Student: How does a small protein grip a surface that mixes an exposed tryptophan and small nonpolar side chains with charges of both signs? The target is phosphoglycolate phosphatase from Gallaecimonas.

Target sequence: MIKAVAFDLDGTLVHSLPDLVWAANAMRRQLGLAAVGEDKVSQWVGNGISKLVERASQELGEAPQALALFEAAYQSHLAVASRPYDGALAVLTELGRRGFALALVTNKASRFAIPLVRDLGLEPHFEHILCGDSLAAKKPDPLPLTWLCQRFDLAPAELLMVGDSKNDIQAAQAAGCPSVGLTGGYNYGEDIGLSNPDFTLDSLAALLELPALQQR

Starting 72-residue minibinder: QLVNRSEYLTEDQFERIVAFSRRLLRLAQSGDAGDQAEYRRLRPAFKERFYAFLQSPEDPEKLRELMELVAQ

Predicted complex (target, then binder):
């Protein structure tokens, strides 16, 4: 019986790619590099800002200023073009009304994740928000999910992980948690079904139809 | 699809947008009440016009409206 739901942020609840593309290209322009498209940047998302910057500046080999340039650009452009996916706020509201405990689990650092979710009206829905810098390890490590199981006083089978990338599904499998893979997010160009989630859904609204989420 | 939109911006336009977004951050972090009020006025307008530009980058009216704001 599911009692709590953990959500990823980027590519799951929030289409954040437009601001990440802006920040990546602001960094690249200052480094003398050509702009890159949304398709390329989407393949770099999911392992935290430091890894995204490494990938976005790889033409230079060593680029010690790249992280600071990206972070400055991203911080100044945070939540400008980012929007919740359709149904995100409604789904969080309805699951809360059904009595489920809700948590956010993102590899995005708290200095970006917290202002983003606050600006978009998502923050009040979550009992816990775990960012890339909250614990000793981040997804695909199971630690964020096992930490939540302790805090919610739940068995792993009672915590559902909802995400759009293999990092989410792998973290859930390693923790012994059931998982939902959402299509249409940022999964390195790969079909989320190849990670064998317990359910594959095309929208957040479809969560409300899952038998396990009808009533807590 | 929100593809690479920098192809619709001149170098000068891109730099002006970056400068404006940095100004907004400075205003947001300021302890001055006037700066905070200016931030609360400019930020919603910037978000609206930047998003409209991204949705219709080929429409010169959307870019013009964005550039008018960032020139303030």
């Amino acid at each position: 019986m599911i009692k709590a739901v953990a959500f990823d942020l980027d590519g799951t609840l929030v289409h954040s790619l437009p601001d990440l593309v802006w920040a990546a290209n602001a960094m690249r322009r200052q480094l003398g590099l050509a702009a890159v498209g949304e398709d390329k940047v989407s393949q770099w998302v999911g392992n935290g800002i430091s890894k995204l910057v490494e990938r976005a500046s790889q033409e230079l080999g060593e680029a010690p200023q790249a992280l600071a340039l990206f972070e400055a650009a991203y911080q100044s452009h945070l939540a400008v073009a980012s929007r919740p996916y359709d149904g995100a706020l409604a789904v969080l509201t309805e699951l809360g009304r059904r009595g489920f405990a809700l948590a956010l689990v993102t590899n995005k650092a708290s200095r970006f994740a917290i202002p983003l979710v606050r600006d978009l009206g998502l923050e009040p829905h979550f009992e816990h928000i775990l960012c890339g810098d909250s614990l000793a390890a981040k997804k695909p490590d199971p630690l964020p999910l096992t930490w939540l199981c302790q805090r919610f006083d739940l068995a792993p089978a009672e915590l559902l992980m909802v995400g759009d990338s293999k990092n989410d599904i792998q973290a859930a499998q390693a923790a012994g948690c059931p998982s939902v893979g959402l299509t249409g997010g940022y999964n390195y160009g790969e079909d989320i079904g190849l990670s064998n989630p317990d359910f594959t859904l095309d929208s957040l609204a479809a969560l409300l139809e899952l038998p396990a989420l009808q009533q807590r | 699809q929100l593809v690479n939109r920098s192809e619709y911006l001149t170098e000068d336009q891109f730099e002006r947008i970056v400068a404006f977004s940095r100004r907004l951050l400075r205003l947001a972090q300021s302890g001055d009440a006037g700066d905070q009020a200016e931030y609360r006025r400019l930020r919603p307008a910037f978000k609206e016009r930047f998003y409209a530009f991204l949705q219709s980058p080929e429409d010169p009216e959307k870019l013009r409206e964005l550039m008018e704001l960032v020139a303030q």

Tutor: It has to cover nonpolar surface while leaving polar groups a partner or access to water. All structures and binding effects here are computed, and none is measured in a laboratory.

Student: With that start as the working design, what does F14S do in helix 1, where the phenylalanine lies against target W22, A26 and R29?

Tutor: It ranks far lower, with no reliable binding pose. Serine probably leaves bare the surface that the ring covers.

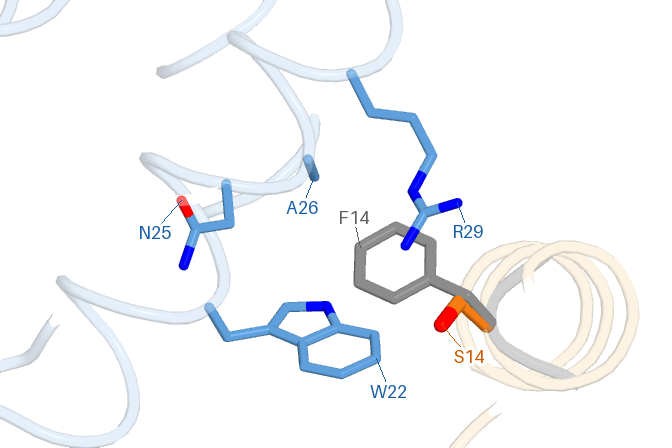
F14S overlaid on the earlier pose, with the old side chain gray, the new one orange and target W22, N25, A26 and R29 blue. Throughout, dashed lines are the polar contacts of just the one model drawn; the text counts only contacts that most of the models share.

Student: And V3M+Q29M? The binder's loop residue V3 grazes target E38, and its helix 1 residue Q29 grazes target Q75.

Tutor: The pair is strongly disfavored by the calculation. The binder cannot be placed confidently, and such light contacts don't explain why or single out either mutation.

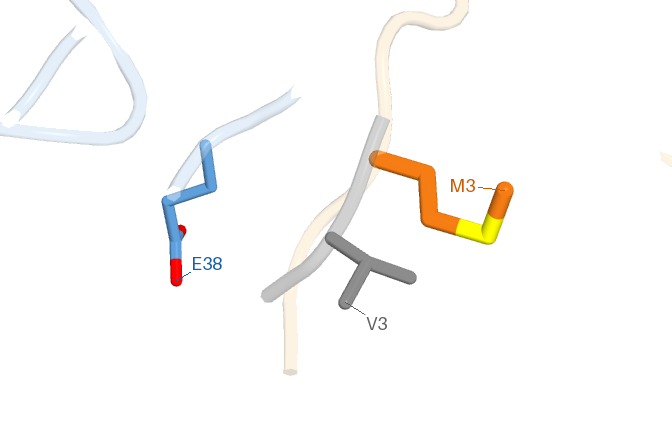
V3M beside target E38.

Student: In the binder's loop, L2 rests on target P18. What about L2G?

Tutor: Predicted affinity is far lower, and the pose becomes uncertain. Glycine removes a nonpolar contact and may loosen the loop.

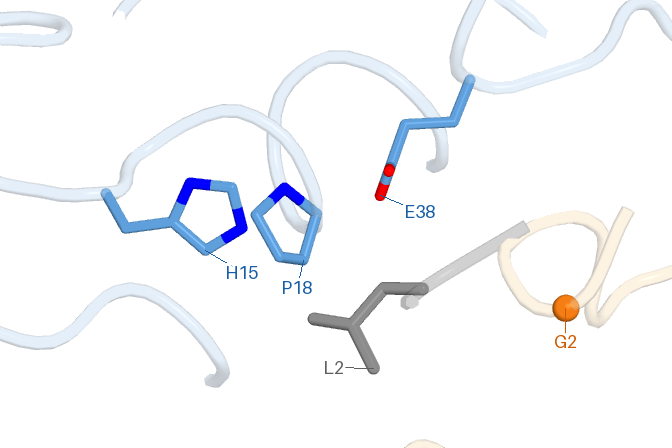
L2G overlaid on the earlier pose, near target H15, P18 and E38.

Student: And L2R, replacing that same leucine with arginine?

Tutor: It also ranks far lower, without a dependable pose. A charged side chain seems a poor substitute against the target's proline.

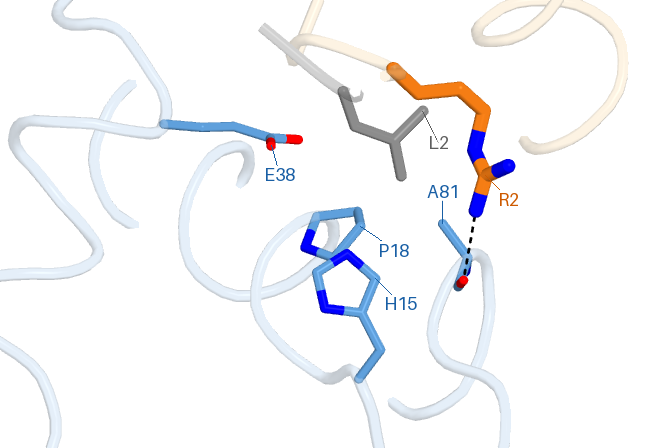
L2R near target H15, P18, E38 and A81.

Student: Farther along the loop, L9 touches target W22. How does L9F fare?

Tutor: It is predicted to be harmless but brings no gain, so leucine stays. Phenylalanine still meets the tryptophan, though the pose shifts, suggesting either hydrophobic shape can serve.

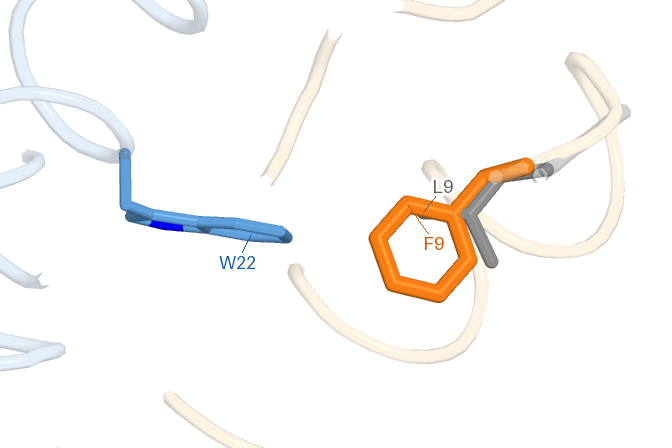
L9F beside target W22.

Student: What about L9R at that same contact?

Tutor: That is computed to be very unfavorable, and no trustworthy pose emerges. Arginine can stack on tryptophan, but this spot apparently needs a nonpolar group.

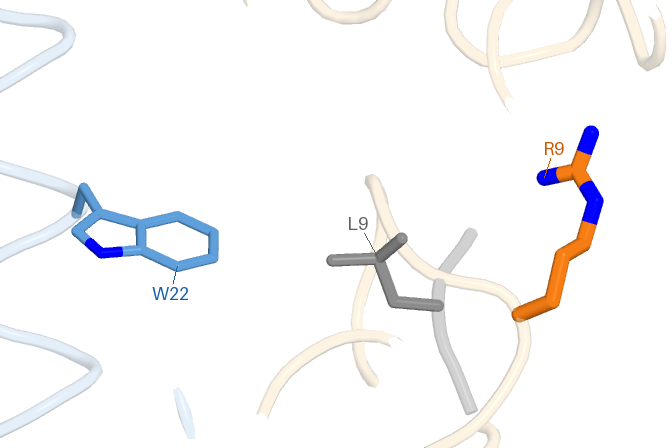
L9R overlaid on the earlier pose, beside target W22.

Student: E15 in the binder's helix 1 has no consistent target partner. What does E15D do?

Tutor: It ranks far higher and becomes the working design. D15 lies against target R29 and forms a salt bridge with it, while binder F14 gains contact with target N25. The charge is unchanged, so the shorter side chain probably positions its carboxylate better.

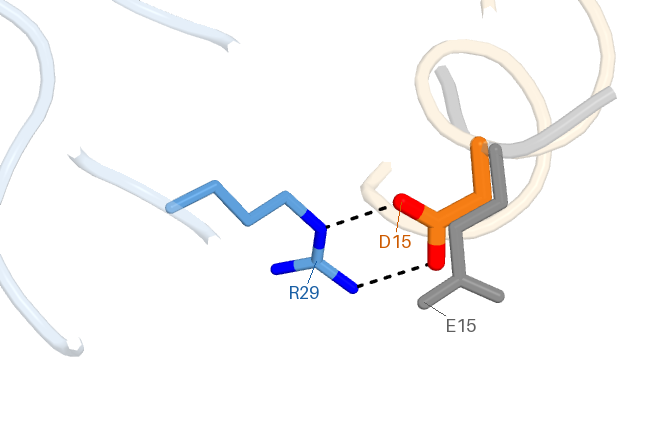
E15D beside target R29.

Student: On this background, what about L2R, where the leucine rests on target P18?

Tutor: Predicted affinity is again far lower. The arginine only brushes target E38, apparently gaining too little to replace leucine's packing.

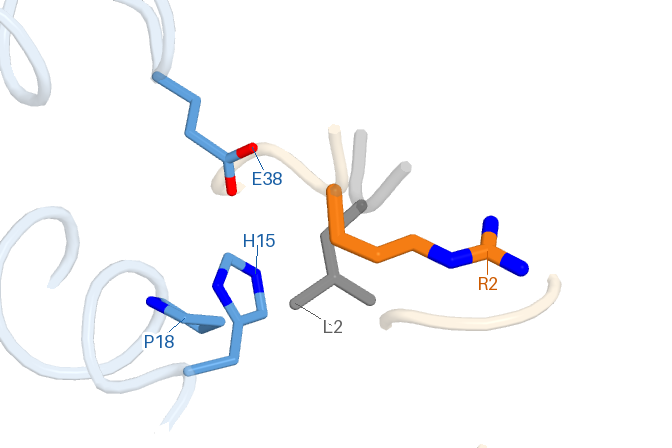
L2R near target H15, P18 and E38.

Student: What about K47H+F50N in helix 2? K47 hydrogen-bonds to the backbone of target A79, touches V80 and pairs with D119. F50 sits against target W22, H77, V80 and A81.

Tutor: This step is predicted to be very harmful, leaving no convincing pose. Losing lysine's charge and reach could matter, as could losing the phenyl ring, but their effects aren't separated.

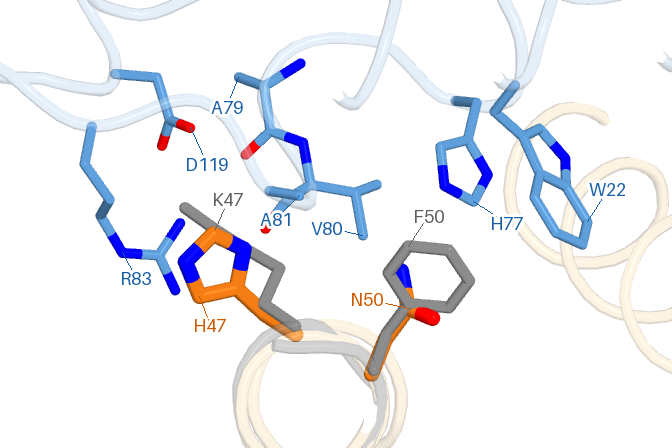
K47H+F50N overlaid on the earlier pose, near target W22, H77, V80 and D119.

Student: Binder R22, in helix 1, only skims target Q30 and S76. How does R22F fare?

Tutor: It is favored by the calculation and carried forward. The ring settles on target A72, A73 and S76, although binder S21 loses a hydrogen bond to that serine. The small alanines plausibly offer a flat nonpolar bed that suits phenylalanine.

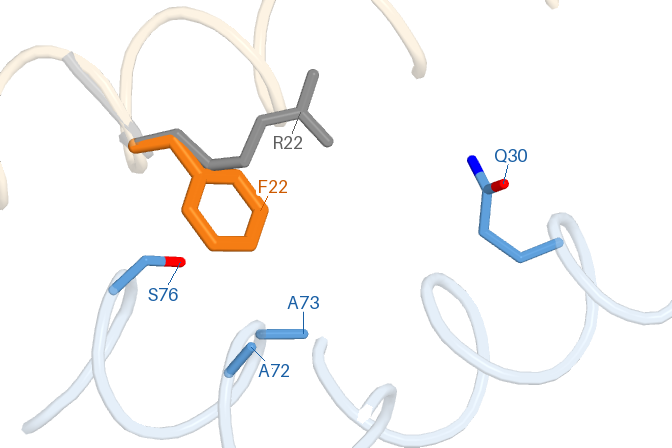
R22F near target Q30, A72, A73 and S76.

Student: And N4F+D15E? Loop residue N4 touches target G37, and D15 pairs with target R29.

Tutor: The combination ranks far lower. F4 reaches target V21, W22 and N25, and E15 keeps the salt bridge but no longer lies against the arginine. Undoing the favorable aspartate probably contributes, while the ring's own effect is unknown.

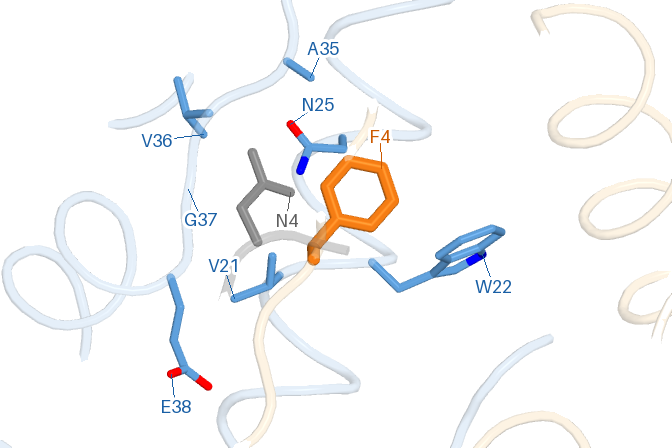
N4F near target V21, W22, N25 and G37.

Student: What about R5L+L54Y? R5 in the loop has no lasting target contact, and L54 in helix 2 just grazes target P18 and A81.

Tutor: The pair is predicted to be helpful, and both join the working design. L5 covers part of target W22, while Y54 hydrogen-bonds to target H15 and E38 and leans on P18 and E38. Binder L2 gains contact with target D39, and binder S21 regains its hydrogen bond. Extra burial and polar pairing may both contribute, but neither mutation is assessed alone.

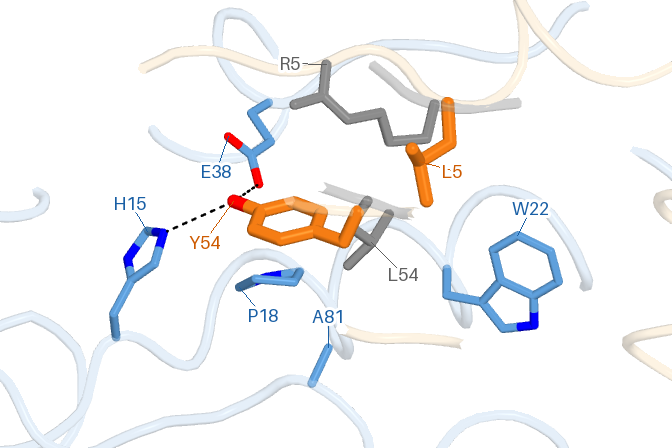
R5L+L54Y near target H15, P18, W22 and E38.

Student: N4 still lies against target G37. What does N4T do?

Tutor: Predicted affinity hardly changes, so asparagine stays. Threonine keeps the contact, suggesting either small polar residue fits.

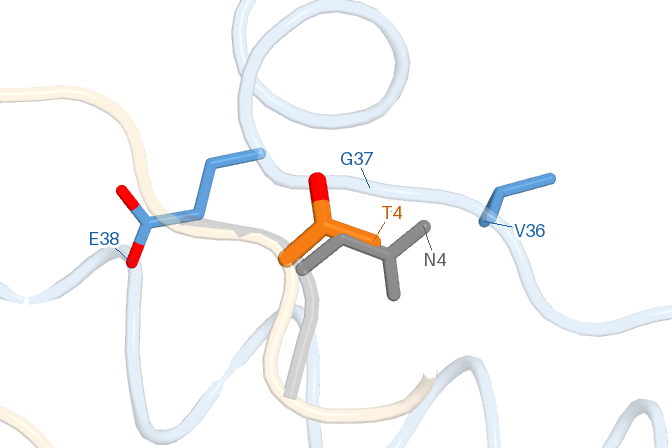
N4T near target V36, G37 and E38.

Student: And L2M+E11Q? L2 now rests on target E38 and D39, while E11 in helix 1 forms a salt bridge with target R29.

Tutor: The step is computed to be neutral and isn't kept. Methionine touches the same residues, and Q11 lies against the arginine with a hydrogen bond. The charge at binder position 11 may be dispensable while D15 supplies one.

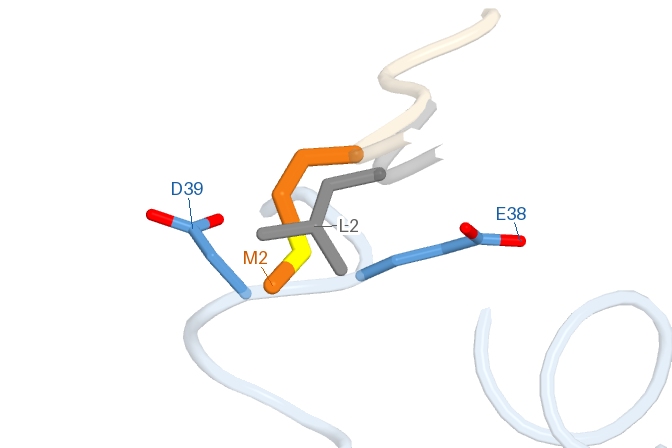
L2M near target E38 and D39.

Student: What about L5I+S21V? L5 lies on target W22, and S21 in helix 1 touches target S76 and hydrogen-bonds to it.

Tutor: The calculation strongly disfavors it. I5 still meets the tryptophan, and binder V21 touches target S76 and H77, with a backbone hydrogen bond to the serine. However, binder V3 loses a backbone-to-backbone hydrogen bond with target E38, and binder F22 comes off target S76. Both new side chains branch near the backbone and may displace their neighbors, but either could be responsible.

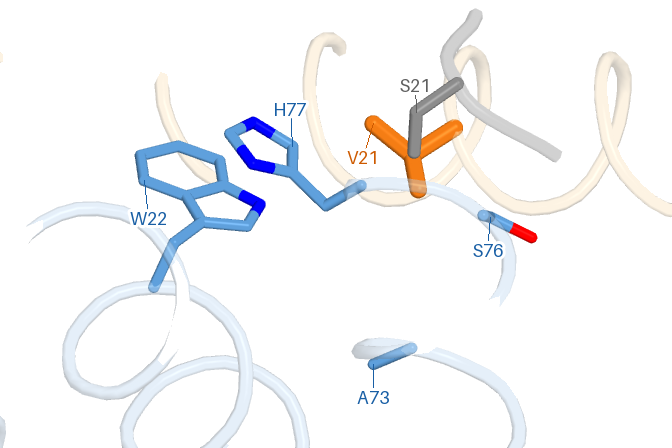
S21V near target W22, A73, S76 and H77.

Student: With L2 on target E38 and D39, and E11 paired with target R29, how does L2G+E11D fare?

Tutor: It ranks about level, leaving the working design unchanged. G2 makes a backbone hydrogen bond to target D39, D11 retains the salt bridge, and binder V3 gains packing against target E38. Glycine is computed to be very unfavorable in the starting design, so perhaps the contacts added since then steady the loop, though D11 could also compensate.

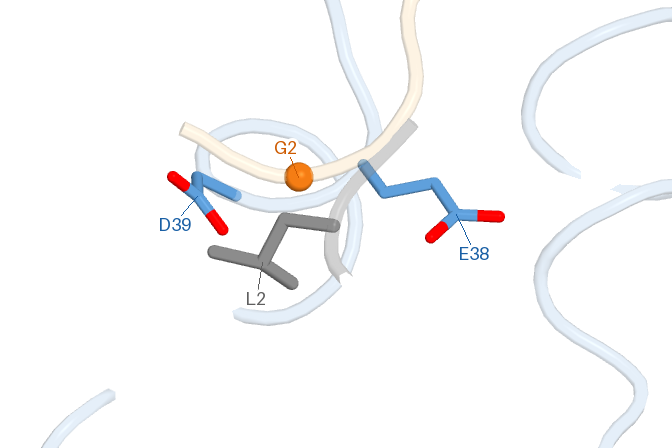
L2G near target E38 and D39.

Student: And D15K+Y54H? D15 pairs with target R29, while Y54 hydrogen-bonds to target H15 and E38 and leans on P18 and E38.

Tutor: Predicted affinity is lower, so neither is kept. K15 puts a positive charge beside the arginine. H54 keeps the contact with target P18 and the hydrogen bond to E38, but loses the one to H15. Repulsion and the shorter ring may both play a part.

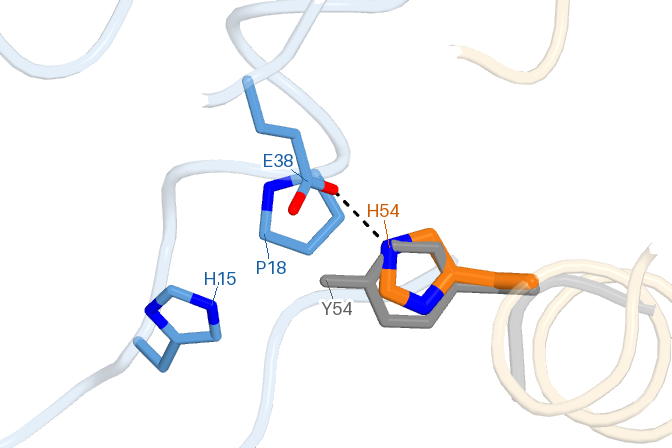
Y54H near target H15, P18 and E38.

Student: Which design ranks highest overall?

Tutor: The one carrying R5L+E15D+R22F+L54Y. It ranks far higher than the start, and its interface is predicted with confidence.

Final sequence: QLVNLSEYLTEDQFDRIVAFSFRLLRLAQSGDAGDQAEYRRLRPAFKERFYAFYQSPEDPEKLRELMELVAQ

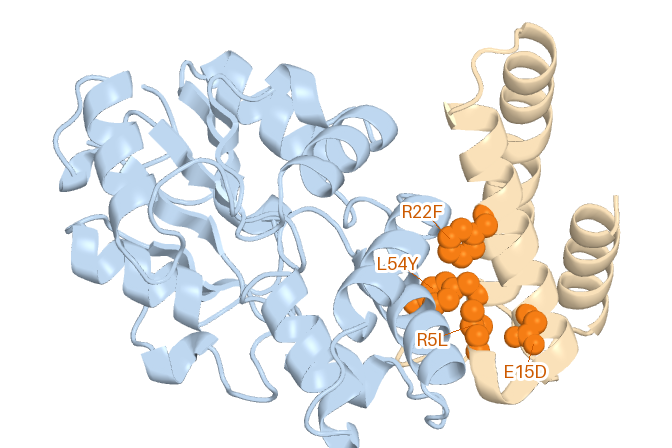
The final complex, with the target pale blue, the binder pale orange and the side chains of R5L+E15D+R22F+L54Y as orange spheres.

Student: So what does this target want from a binder?

Tutor: The predictions favor a nonpolar collar around target W22, built from binder L5, L9, F14, I17, V18 and F50, with either leucine or phenylalanine at position 9. They also favor aspartate at binder position 15 facing target R29, and phenylalanine at 22 over target A72 and A73.

Judging only from paired mutations, they prefer tyrosine at binder position 54 for target H15 and E38, a small serine at 21 for target S76, and lysine at 47, which joins binder R43 in pairing with target D119. Binder position 11 accepts an acid or glutamine, and position 4 accepts asparagine or threonine.

They disfavor shrinking binder F14 to serine and putting arginine at 2 or 9, while glycine at 2 is tolerated only in the later design alongside D11. The paired steps also suggest avoiding a positive charge at 15, a small polar residue at 50, and branching near the backbone at 5 and 21 together.